# Design review: a nanobody against the DnaJ C-terminal domain

The target is the chaperone DnaJ C-terminal domain-containing protein from Calditrichota.

Target sequence: MTQEARYKKLPLTLEQALSGKSIKIQLPGGSKIKLNLKKGLYDGQLLRLKEPRSGQASGRQSGELILQVSLLDHPFYQIDQLNIKAELPLSPAEAYSGCVRTFAGPDGKPLRLEIPPRTKDGDFLRIEQGGLKKGSERGDLEFTIRIDENMALIEYMAVSSVWNQPTQIN

Starting nanobody, numbered sequentially along the chain shown: QVQLQESGGGLVQAGGSLRLSCAVSGIPLISLWMYWYRQAPGKQRELVAIILSDNFIDYADSAKGRFTISRDNTKNTVYLQMDNLKPEDTAVYYCNAYRKLTHYWGQGTQVTVSS

Modelled complex:
């Protein structure tokens, strides 16, 4: 009888890793469990679970499952160690006049950025400690401005209302 | 190479339904932000629906309550279910993907709604 801990990659979106919501996963034996995620998981992080086995649920480390967080590729954000980075496209007019952009933050919630007038290509906006956390270390969230005439990043103030549909209150 | 191919357009009577598909090749759908746009003759291209994740979906006002965007990551395909179609929905519908400062466009599929 083999008594090794089982290892399995846990693919997560950046949103799932940051939001601290429950997910359902299927174990190798076909059982499904509900996994409650803590907020602020980082790439490569190990999660230890007690896996109840048929007839072995009494053991302290018997049936241990180790999940390794594997952050999935993201269309907008990149992970650089604990830092979260993205390139934020602006039109020349938006960069010249300044603007307010609202889009999905790393956790999937609306993020509002104020872009000053006369913003230049390659400028960056930094949100200190807006990155991933590992122990006492926390990275930043950084946006690098890219001025591109063909870019239209879709405004989405209404997006949060779709999936966090507010009640009919003012 | 990332490629988008729309299908499912056609001619339908007002009040009818169509389901558009956008098959994506070259990259997993989870690596893309996905959009549906449309362009009627003589008009500017307009946004119809957005899907950034299964939990991040939005619609233009003209589409709310009638259109539903969804995706199937195992088939790498995005869908636009269009119900209660009106003549003003007549347009070429385009699938669009965004990734890392790049937009990818399909060739479009014609939707024609007769009265």
């Amino acid at each position: 009888m083999t008594q090794e801990a089982r290892y399995k990659k846990l693919p997560l979106t950046l949103e799932q890793a940051l939001s601290g919501k429950s997910i359902k996963i299927q174990l190798p034996g076909g059982s499904k469990i509900k996994l409650n995620l803590k907020k602020g998981l980082y790439d490569g992080q190990l999660l230890r679970l007690k896996e109840p086995r048929s007839g072995q649920a009494s053991g302290r480390q018997s049936g241990e499952l180790i999940l390794q967080v594997s952050l999935l590729d993201h269309p907008f954000y990149q992970i650089d160690q604990l830092n979260i980075k993205a390139e934020l496209p602006l039109s020349p007019a938006e960069a010249y006049s300044g603007c307010v952009r609202t889009f999905a933050g790393p956790d999937g919630k609306p993020l509002r950025l104020e872009i000053p007038p006369r913003t230049k290509d390659g400028d960056f906006l930094r949100i200190e400690q807006g990155g991933l956390k590992k122990g006492s270390e926390r990275g930043d969230l950084e946006f690098t401005i890219r001025i591109d005439e063909n870019m239209a990043l879709i405004e989405y103030m209404a997006v949060s209302s779709v999936w966090n549909q507010p009640t009919q209150i003012n | 190479q990332v490629q988008l191919q729309e299908s499912g357009g056609g001619l339908v009577q007002a009040g009818g339904s169509l389901r558009l598909s956008c098959a994506v090749s070259g990259i997993p759908l989870i690596s893309l932000w996905m959009y549906w746009y449309r362009q009627a003759p003589g008009k500017q291209r307009e946004l119809v629906a957005i899907i950034l994740s299964d939990n991040f979906i939005d619609y233009a006002d003209s589409a709310k309550g009638r259109f539903t965007i969804s995706r199937d990551n195992t088939k790498n395909t995005v869908y636009l279910q269009m119900d209660n179609l009106k003549p003003e929905d007549t347009a070429v519908y385009y699938c669009n993907a965004y990734r890392k400062l790049t937009h990818y466009w399909g060739q479009g599929t014609q939707v024609t709604v007769s009265s």

All structures here are models, and every effect on binding is a computed judgment, drawn from how a structure predictor rated the interface, not a measurement.

## Round 1: Leu52→Ala

This mutation trims a CDR2 side chain of the starting nanobody. It scores far below the starting design, so Leu52 stays. Leu52 makes only slight contact with the target's Ala104, and with alanine the model no longer settles on a confident pose, so no new contacts can be read. The loss of greasy bulk may matter, though the modest starting contact does not explain so large a drop.

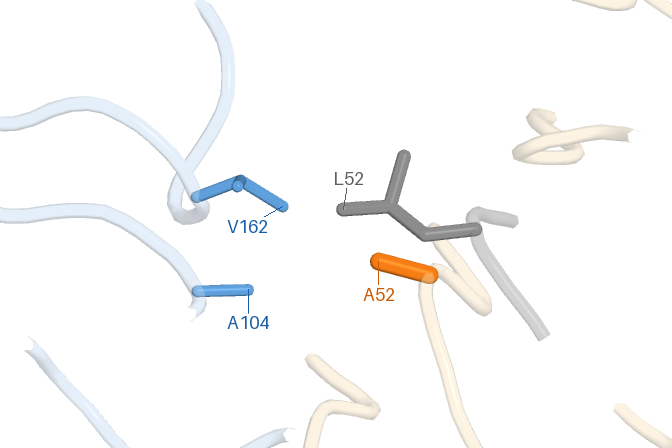
Close-up of Leu52→Ala, with the old side chain in gray, the new one in orange and the target's Ala104 and Val162 in blue. The close-ups each come from a single predicted structure, whose polar contacts are dashed; some don't hold up in repeat predictions, and the text doesn't count them.

## Round 2: Ser31→Ala / Asp58→Glu

One mutation is in CDR1, the other in CDR2. Together they are predicted to improve binding, and both are carried forward. Ser31 hydrogen-bonds to the target's Asp73; Ala31 only brushes Asp73, His74 and Pro75. Asp58 rests against the target's Val162, while Glu58 has no steady contact. The gains lie elsewhere, as the binder shifts: Leu52 now sits against Ala104, Phe56 reaches Phe103 and the Ser53 side chain hydrogen-bonds to the backbone of Gly108, though Phe56 leaves Trp163. The new pose probably outweighs the lost contacts, but the pair was not separated, so neither mutation can claim the credit.

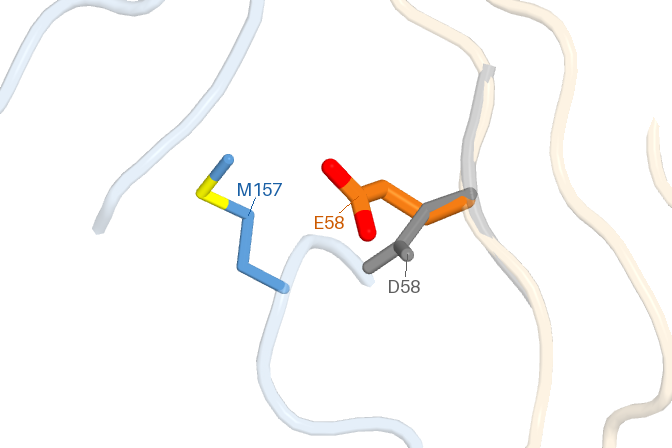
Close-up of Asp58→Glu near the target's Met157, with the old binder laid onto the new pose.

## Round 3: Trp33→Val

Here a large CDR1 aromatic becomes a small aliphatic residue. The variant ranks much lower than the best design so far, and Trp33 is kept. Trp33 covers a broad stretch of the target: His74, Pro75, Phe76, Phe103, Ala104 and Tyr156. With valine, the model finds no pose it trusts. Valine is probably too small to fill the space of an indole among so many partners.

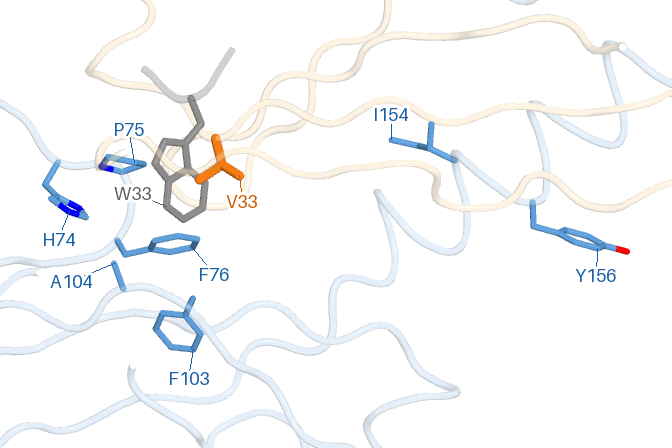
Close-up of Trp33→Val, with the target's His74, Pro75, Phe76, Phe103, Ala104, Ile154 and Tyr156.

## Round 4: Ile50→Arg / Arg99→Phe

This round puts a charge into CDR2 and removes one from CDR3. The pair is computed to be unfavorable, and neither mutation is kept. Ile50 lies against the target's Tyr156 and Val159, whereas Arg50 only grazes Thr102 and Val162. Arg99 forms a salt bridge with the target's Asp73 and a side-chain hydrogen bond to the backbone of His74; Phe99 trades both for contact with Pro75. Glu58 gains a hydrogen bond to Trp163 in a shifted pose, without rescuing the score. Losing the charge pairing with Asp73 is a likely contributor, but the two changes cannot be told apart.

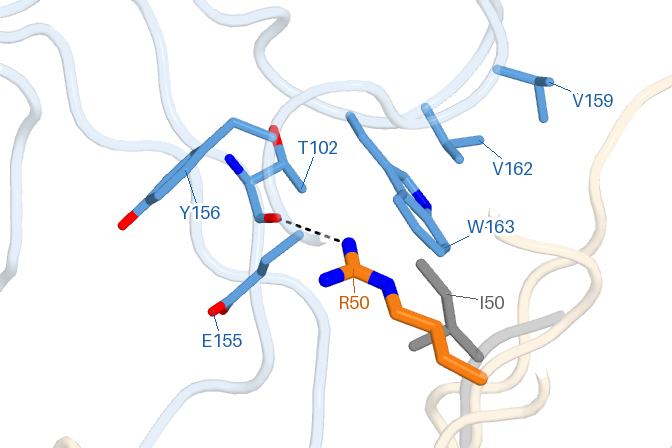
Close-up of Ile50→Arg, with the target's Thr102, Glu155, Tyr156, Val159, Val162 and Trp163.

## Round 5: Trp33→Ser / Glu58→Ile

CDR1 loses its tryptophan again, this time to a small polar residue, while CDR2 swaps a charge for a greasy chain. The pair is predicted to strongly destabilize the complex, so Trp33 and Glu58 remain. No confident pose emerges, which leaves the new contacts unknown. Glu58 had no steady partner to lose, while Trp33 had many. Serine offers little to replace that aromatic surface, a plausible reason for the fall, although Ile58 may also contribute.

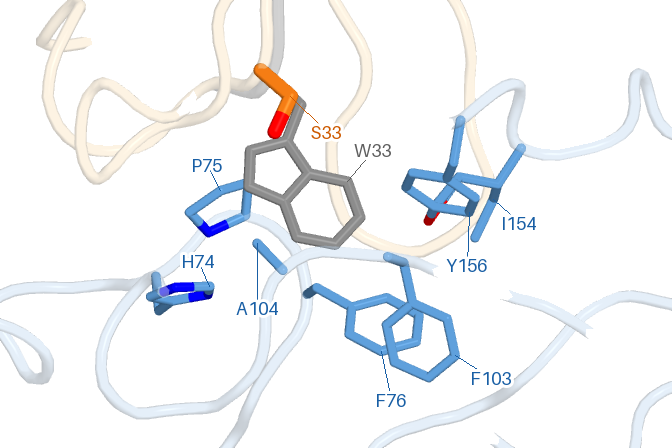
Close-up of Trp33→Ser laid onto the earlier design's pose, with the target's His74, Pro75, Phe76, Phe103, Ala104, Ile154 and Tyr156.

## Round 6: Leu32→Trp / Leu101→Ile

The first mutation enlarges a CDR1 residue; the second reshapes a CDR3 one. The score falls far below that of the best design so far, and both leucines stay. Residue 32 makes only light contact with the target's Pro75 before and after. Leu101 touches Glu87, Pro89, Arg146 and Met151, but Ile101 keeps only Pro89. Nearby, the side chains of Arg99 and Lys100 lose their hydrogen bonds to the backbones of His74 and Tyr77. Isoleucine's different shape may fit this site less well, but the larger Trp32 could also be disruptive.

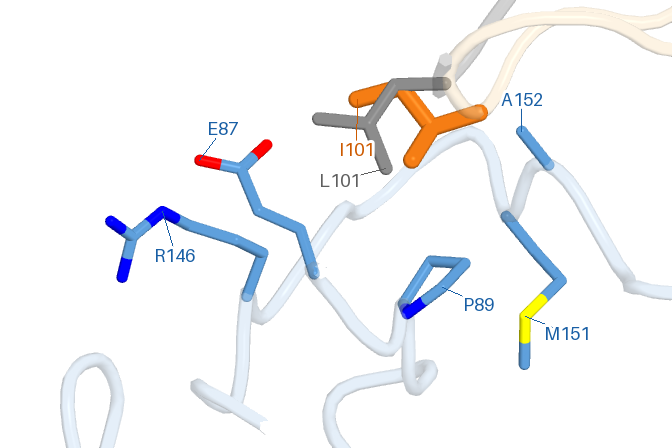
Close-up of Leu101→Ile, with the target's Glu87, Pro89, Arg146, Met151 and Ala152.

## Round 7: Phe56→Asn

A CDR2 aromatic gives way to a small polar residue. This ranks lower than the best design so far, and Phe56 is retained. Phe56 sits against the target's Phe103, Ala104, Pro110 and Tyr156. Asn56 instead hydrogen-bonds through its side chain to the backbone of Gly108, a bond Ser53 gives up as the pose shifts. Leu52 also leaves Ala104, and Asn55 loses its hydrogen bond to Glu15. One polar contact probably cannot repay the loss of so much nonpolar surface.

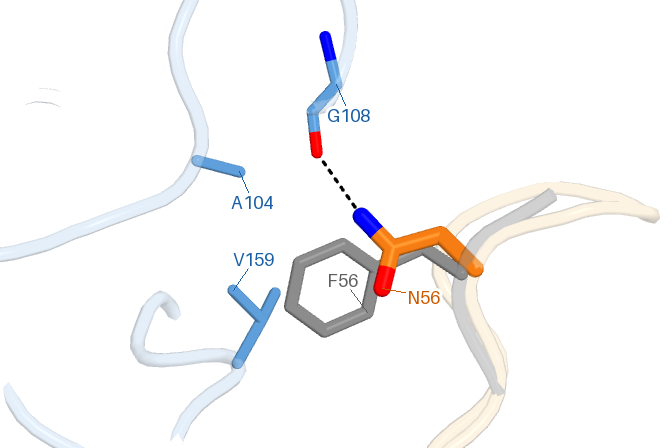
Close-up of Phe56→Asn, with the target's Ala104, Gly108 and Val159 and the old binder laid onto the new pose.

## Round 8: Leu101→Tyr

This CDR3 mutation adds a ring and a hydroxyl. It is predicted to impair binding severely, and Leu101 stays. Tyr101 keeps contact with the target's Glu87, adds a side-chain hydrogen bond to that residue's backbone and reaches Leu153, but abandons Pro89, Arg146 and Met151. The pose moves. Lys100 gains a salt bridge with Asp73 yet loses its contact with Pro75 and its bond to the Tyr77 backbone. Tyrosine is probably too bulky for the site leucine fills.

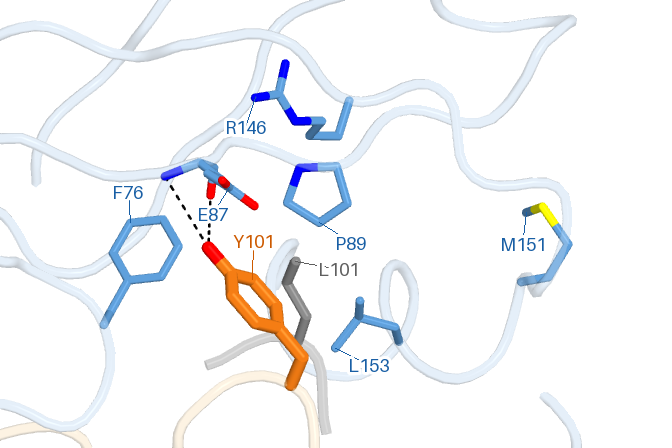
Close-up of Leu101→Tyr, with the target's Phe76, Glu87, Pro89, Arg146, Met151 and Leu153.

## Round 9: Asp54→Gly

Glycine replaces a charged CDR2 residue that only grazes the target's Glu15. The change is computed to be unfavorable, so Asp54 remains. Gly54 touches Glu15 just as lightly; the differences are in its neighbors. Ser53 swaps its bond to the Gly108 backbone for hydrogen bonds to Glu15 and His74, Leu52 leaves Ala104, and Asn55 loses Glu15. Glycine's flexibility may let the loop settle differently.

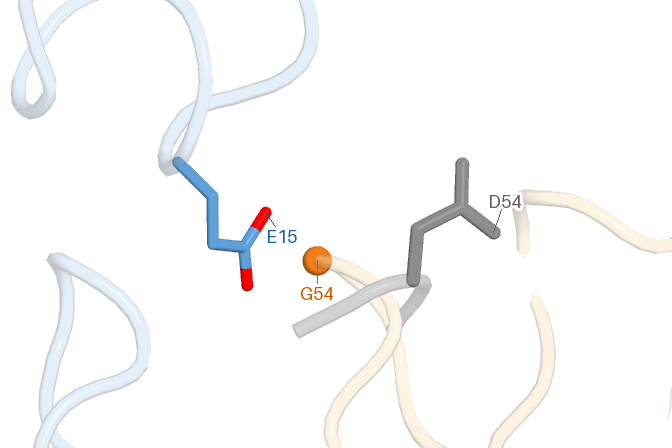
Close-up of Asp54→Gly near the target's Glu15, with the old binder laid onto the new pose.

## Round 10: Tyr35→Asn / Ile50→Thr

Two larger side chains, one in CDR1 and one in CDR2, become smaller and polar. The pair scores far below the best design so far, and neither is adopted. Tyr35 loses the target's Glu155, and residue 50 loses Tyr156 and Val159; neither replacement finds a steady contact. In the shifted pose, Trp33 also leaves His74. Reduced nonpolar surface is a reasonable explanation, shared between two untested halves.

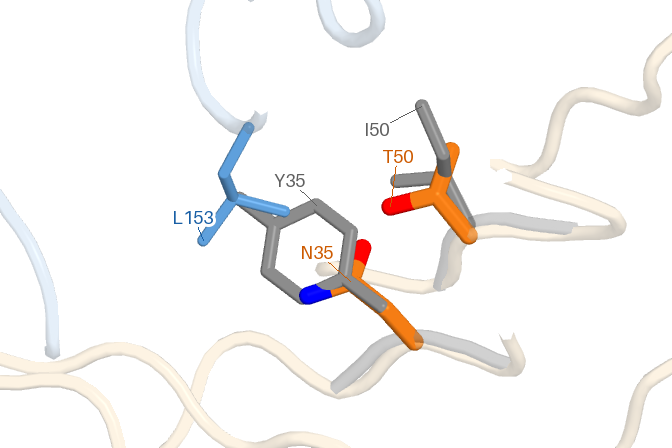
Close-up of Tyr35→Asn and Ile50→Thr near the target's Leu153, with the old binder laid onto the new pose.

## Round 11: Tyr98→Val / Leu101→Lys

Both mutations are in CDR3. Together they are predicted to greatly destabilize the complex, and Tyr98 and Leu101 are kept. Tyr98 rests against the target's Ile154, while Val98 meets Tyr156. Lys101 forms a salt bridge with Glu87, but its positive charge also lies near Arg146, and Leu101's contacts with Pro89 and Met151 disappear. That repulsion may offset the new salt bridge, though Val98's share is unknown.

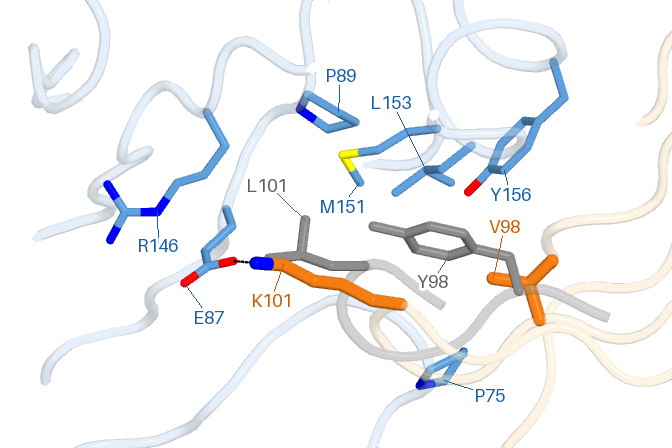
Close-up of Tyr98→Val and Leu101→Lys, with the target's Pro75, Glu87, Pro89, Arg146, Met151, Leu153 and Tyr156.

## Round 12: Asp54→Pro

CDR2 position 54 now receives a rigid residue. The variant ranks higher than the best design so far, and Pro54 is carried forward. Asp54's faint contact with the target's Glu15 vanishes and nothing replaces it, so the contacts do not explain the gain. Losing the negative charge is not enough by itself, since glycine did that too and scored worse. Proline's stiffness may help hold the loop in shape.

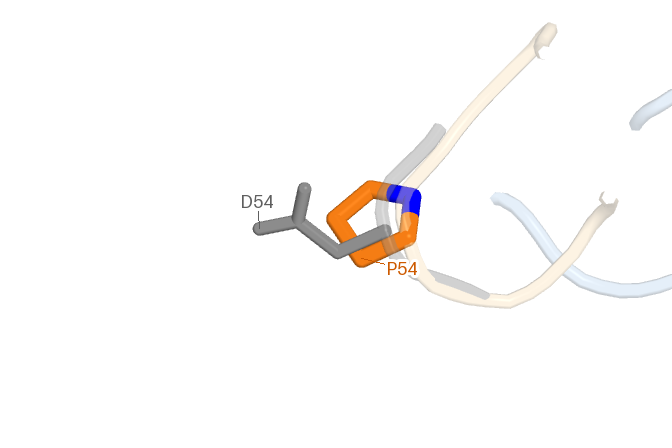
Close-up of Asp54→Pro, where no target residue is near enough to be drawn.

## Round 13: Tyr98→Arg

A CDR3 aromatic becomes a long, charged chain. This is predicted to impair binding, and Tyr98 stays. Arg98 leaves the target's Ile154 for Phe76 and Pro89. As the pose shifts, Lys100 gains a salt bridge with Asp73 but leaves Pro75, and Arg99 loses its bond to the His74 backbone. A positive charge probably suits these nonpolar neighbors less well than a tyrosine ring.

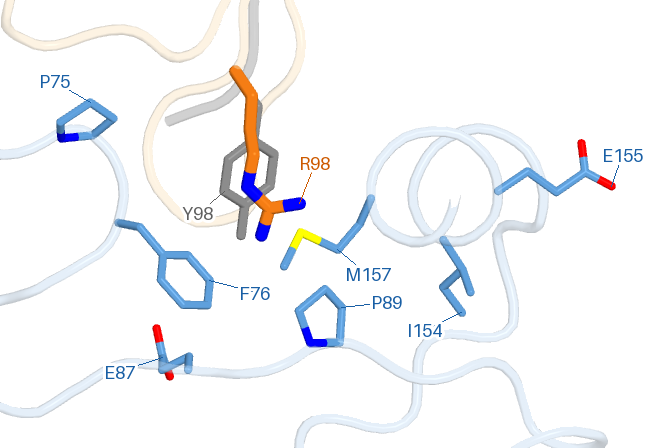
Close-up of Tyr98→Arg, with the target's Pro75, Phe76, Glu87, Pro89, Ile154, Glu155 and Met157.

## Round 14: Asn55→Leu / Arg99→Leu

Leucine enters both CDR2 and CDR3. The pair ranks far lower than the best design so far, so both original residues remain. Leu55 keeps Asn55's contact with the target's Lys109 and adds Gly108. Leu99, however, exchanges the salt bridge with Asp73 and the bond to the His74 backbone for contact with Pro75. Trp33 also loses Phe103, and Tyr98 loses Ile154. An uncharged residue cannot pair with Asp73, which probably hurts, but Leu55 is not cleared by this round.

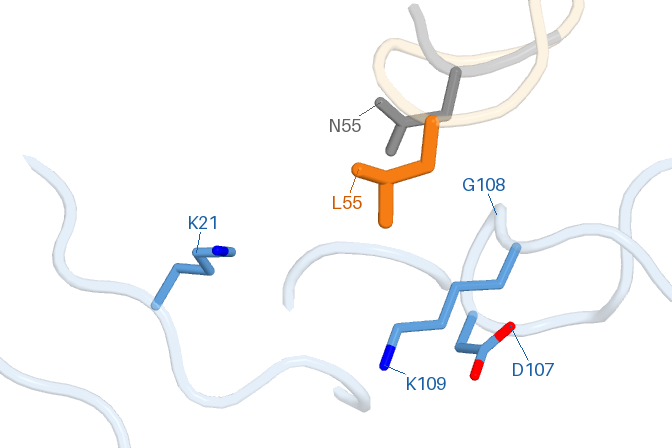
Close-up of Asn55→Leu, with the target's Lys21, Asp107, Gly108 and Lys109.

## Round 15: Phe56→Val / Leu101→Asn

This round shrinks a CDR2 aromatic and makes a CDR3 leucine polar. It is computed to be strongly unfavorable, and neither mutation is kept. Phe56 lies against the target's Thr102, Phe103, Ala104 and Pro110; Leu101 touches Glu87, Pro89 and Arg146. The model reaches no confident pose for the variant. Two nonpolar anchors are weakened at once, a likely cause that cannot be divided between them.

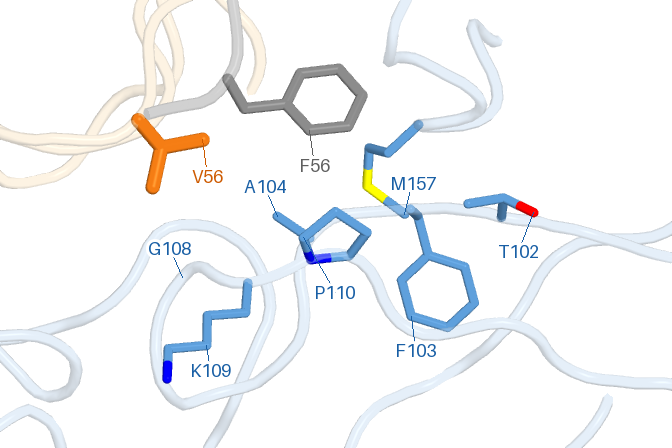
Close-up of Phe56→Val, with the target's Thr102, Phe103, Ala104, Gly108, Lys109, Pro110 and Met157.

## Round 16: Ile30→Tyr / Asn55→Leu

CDR1 gains an aromatic, and Leu55 returns with a different partner. The pair is predicted to stabilize the complex, and both mutations are carried forward. Residue 30 still lies against the target's Leu72 and residue 55 against Lys109; the one new contact is between Ile50 and Tyr156. Greater nonpolar surface may help, but the contacts barely change and the credit stays shared. The result does show that Leu55 can be tolerated when Arg99 is intact.

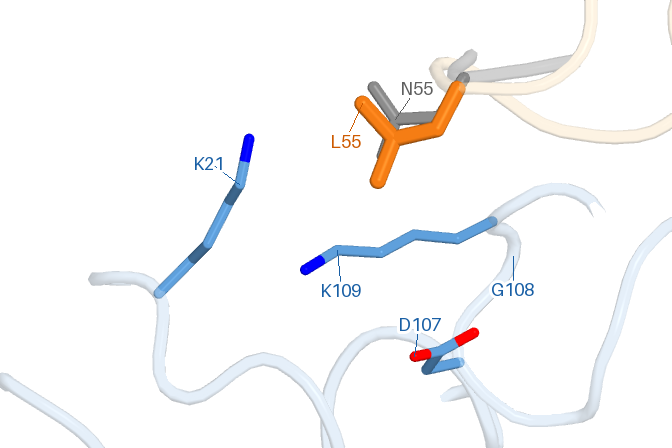
Close-up of Asn55→Leu, with the target's Lys21, Asp107, Gly108 and Lys109.

## Round 17: Leu52→Pro

Proline is placed in CDR2 again, two positions before Pro54. This scores below the best design so far, and Leu52 stays. Leu52 touches the target's Phe103 and Ala104, but Pro52 holds only Ala104. The pose shifts, Ala31 leaves Asp73 and Arg99 loses its bond to the His74 backbone, while His103 gains Ile154. Proline's smaller, more rigid side chain probably reaches less of the surface.

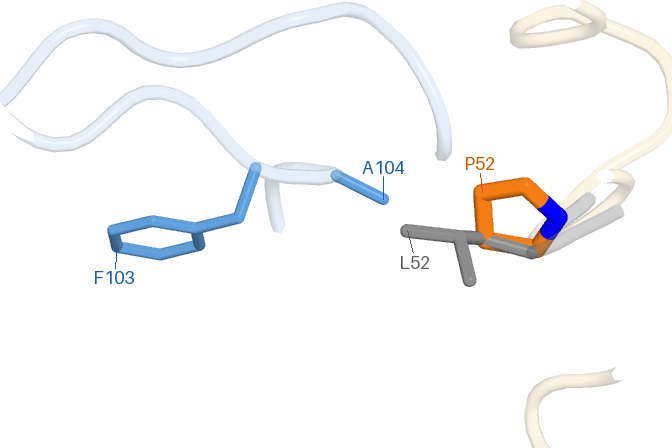
Close-up of Leu52→Pro, with the target's Phe103 and Ala104.

## Round 18: Tyr30→Phe

This CDR1 mutation removes only a hydroxyl. It ranks level with the best design so far, so Tyr30 is kept. Both rings rest against the target's Leu72, although Ile50 loses Tyr156 with phenylalanine. The hydroxyl seems to matter little here, which fits a mainly nonpolar contact.

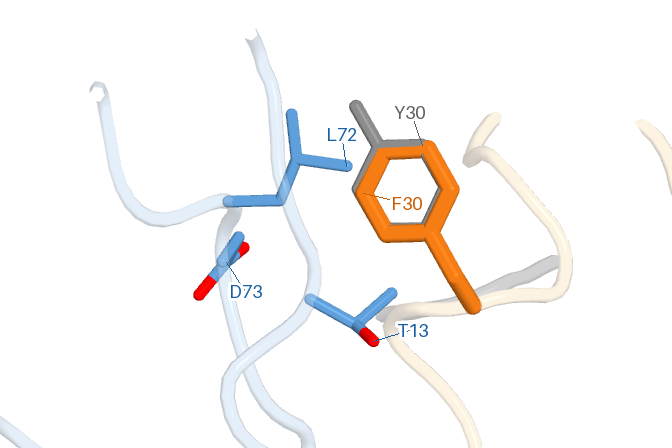
Close-up of Tyr30→Phe, with the target's Thr13, Leu72 and Asp73.

## The best design overall

The best design carries Ile30→Tyr, Ser31→Ala, Asp54→Pro, Asn55→Leu and Asp58→Glu. It scores far above the starting nanobody, with a confidently modelled interface, though whether it binds is unknown.

Final nanobody: QVQLQESGGGLVQAGGSLRLSCAVSGIPLYALWMYWYRQAPGKQRELVAIILSPLFIEYADSAKGRFTISRDNTKNTVYLQMDNLKPEDTAVYYCNAYRKLTHYWGQGTQVTVSS

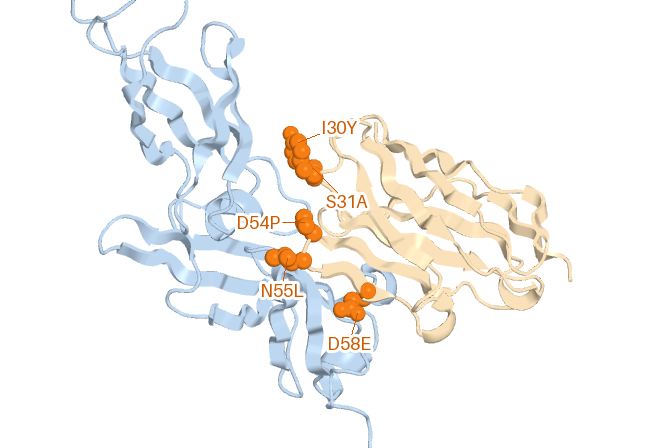
The whole final complex, with the target in pale blue, the binder in pale orange and the side chains that differ from the start as orange spheres.

## What this target wants from a binder

The predictions favor a broad nonpolar interface pinned by a few polar contacts. Position 33 wants tryptophan, set among the target's His74, Pro75, Phe76, Phe103 and Ala104; valine fails alone, and serine fails in a pair. Position 52 wants leucine, since both alanine and proline score worse. Position 56 favors phenylalanine: asparagine is worse alone, and valine is in a poor pair.

In CDR3, leucine suits position 101 beside Glu87, Pro89 and Met151. Tyrosine is much worse there by itself, and isoleucine, lysine and asparagine all appear in failing pairs. Tyr98 is better than arginine; valine was tried only in a pair. Arg99 is best left to face Asp73, as both uncharged replacements come in losing pairs. Ile50 likewise seems to prefer staying nonpolar, though arginine and threonine were never tested alone. Lys100 and Ser53 supply further polar contacts in the final model, but neither was mutated.

The edge of the interface is more permissive. Position 30 accepts tyrosine or phenylalanine against Leu72. Position 54 favors proline over aspartate and glycine, for reasons the contacts do not show. Ala31, Leu55 and Glu58 belong to winning pairs, so their separate value is unproven. The main things to avoid are shrinking the central nonpolar side chains, placing a positive charge near Arg146, and giving up the charge that meets Asp73.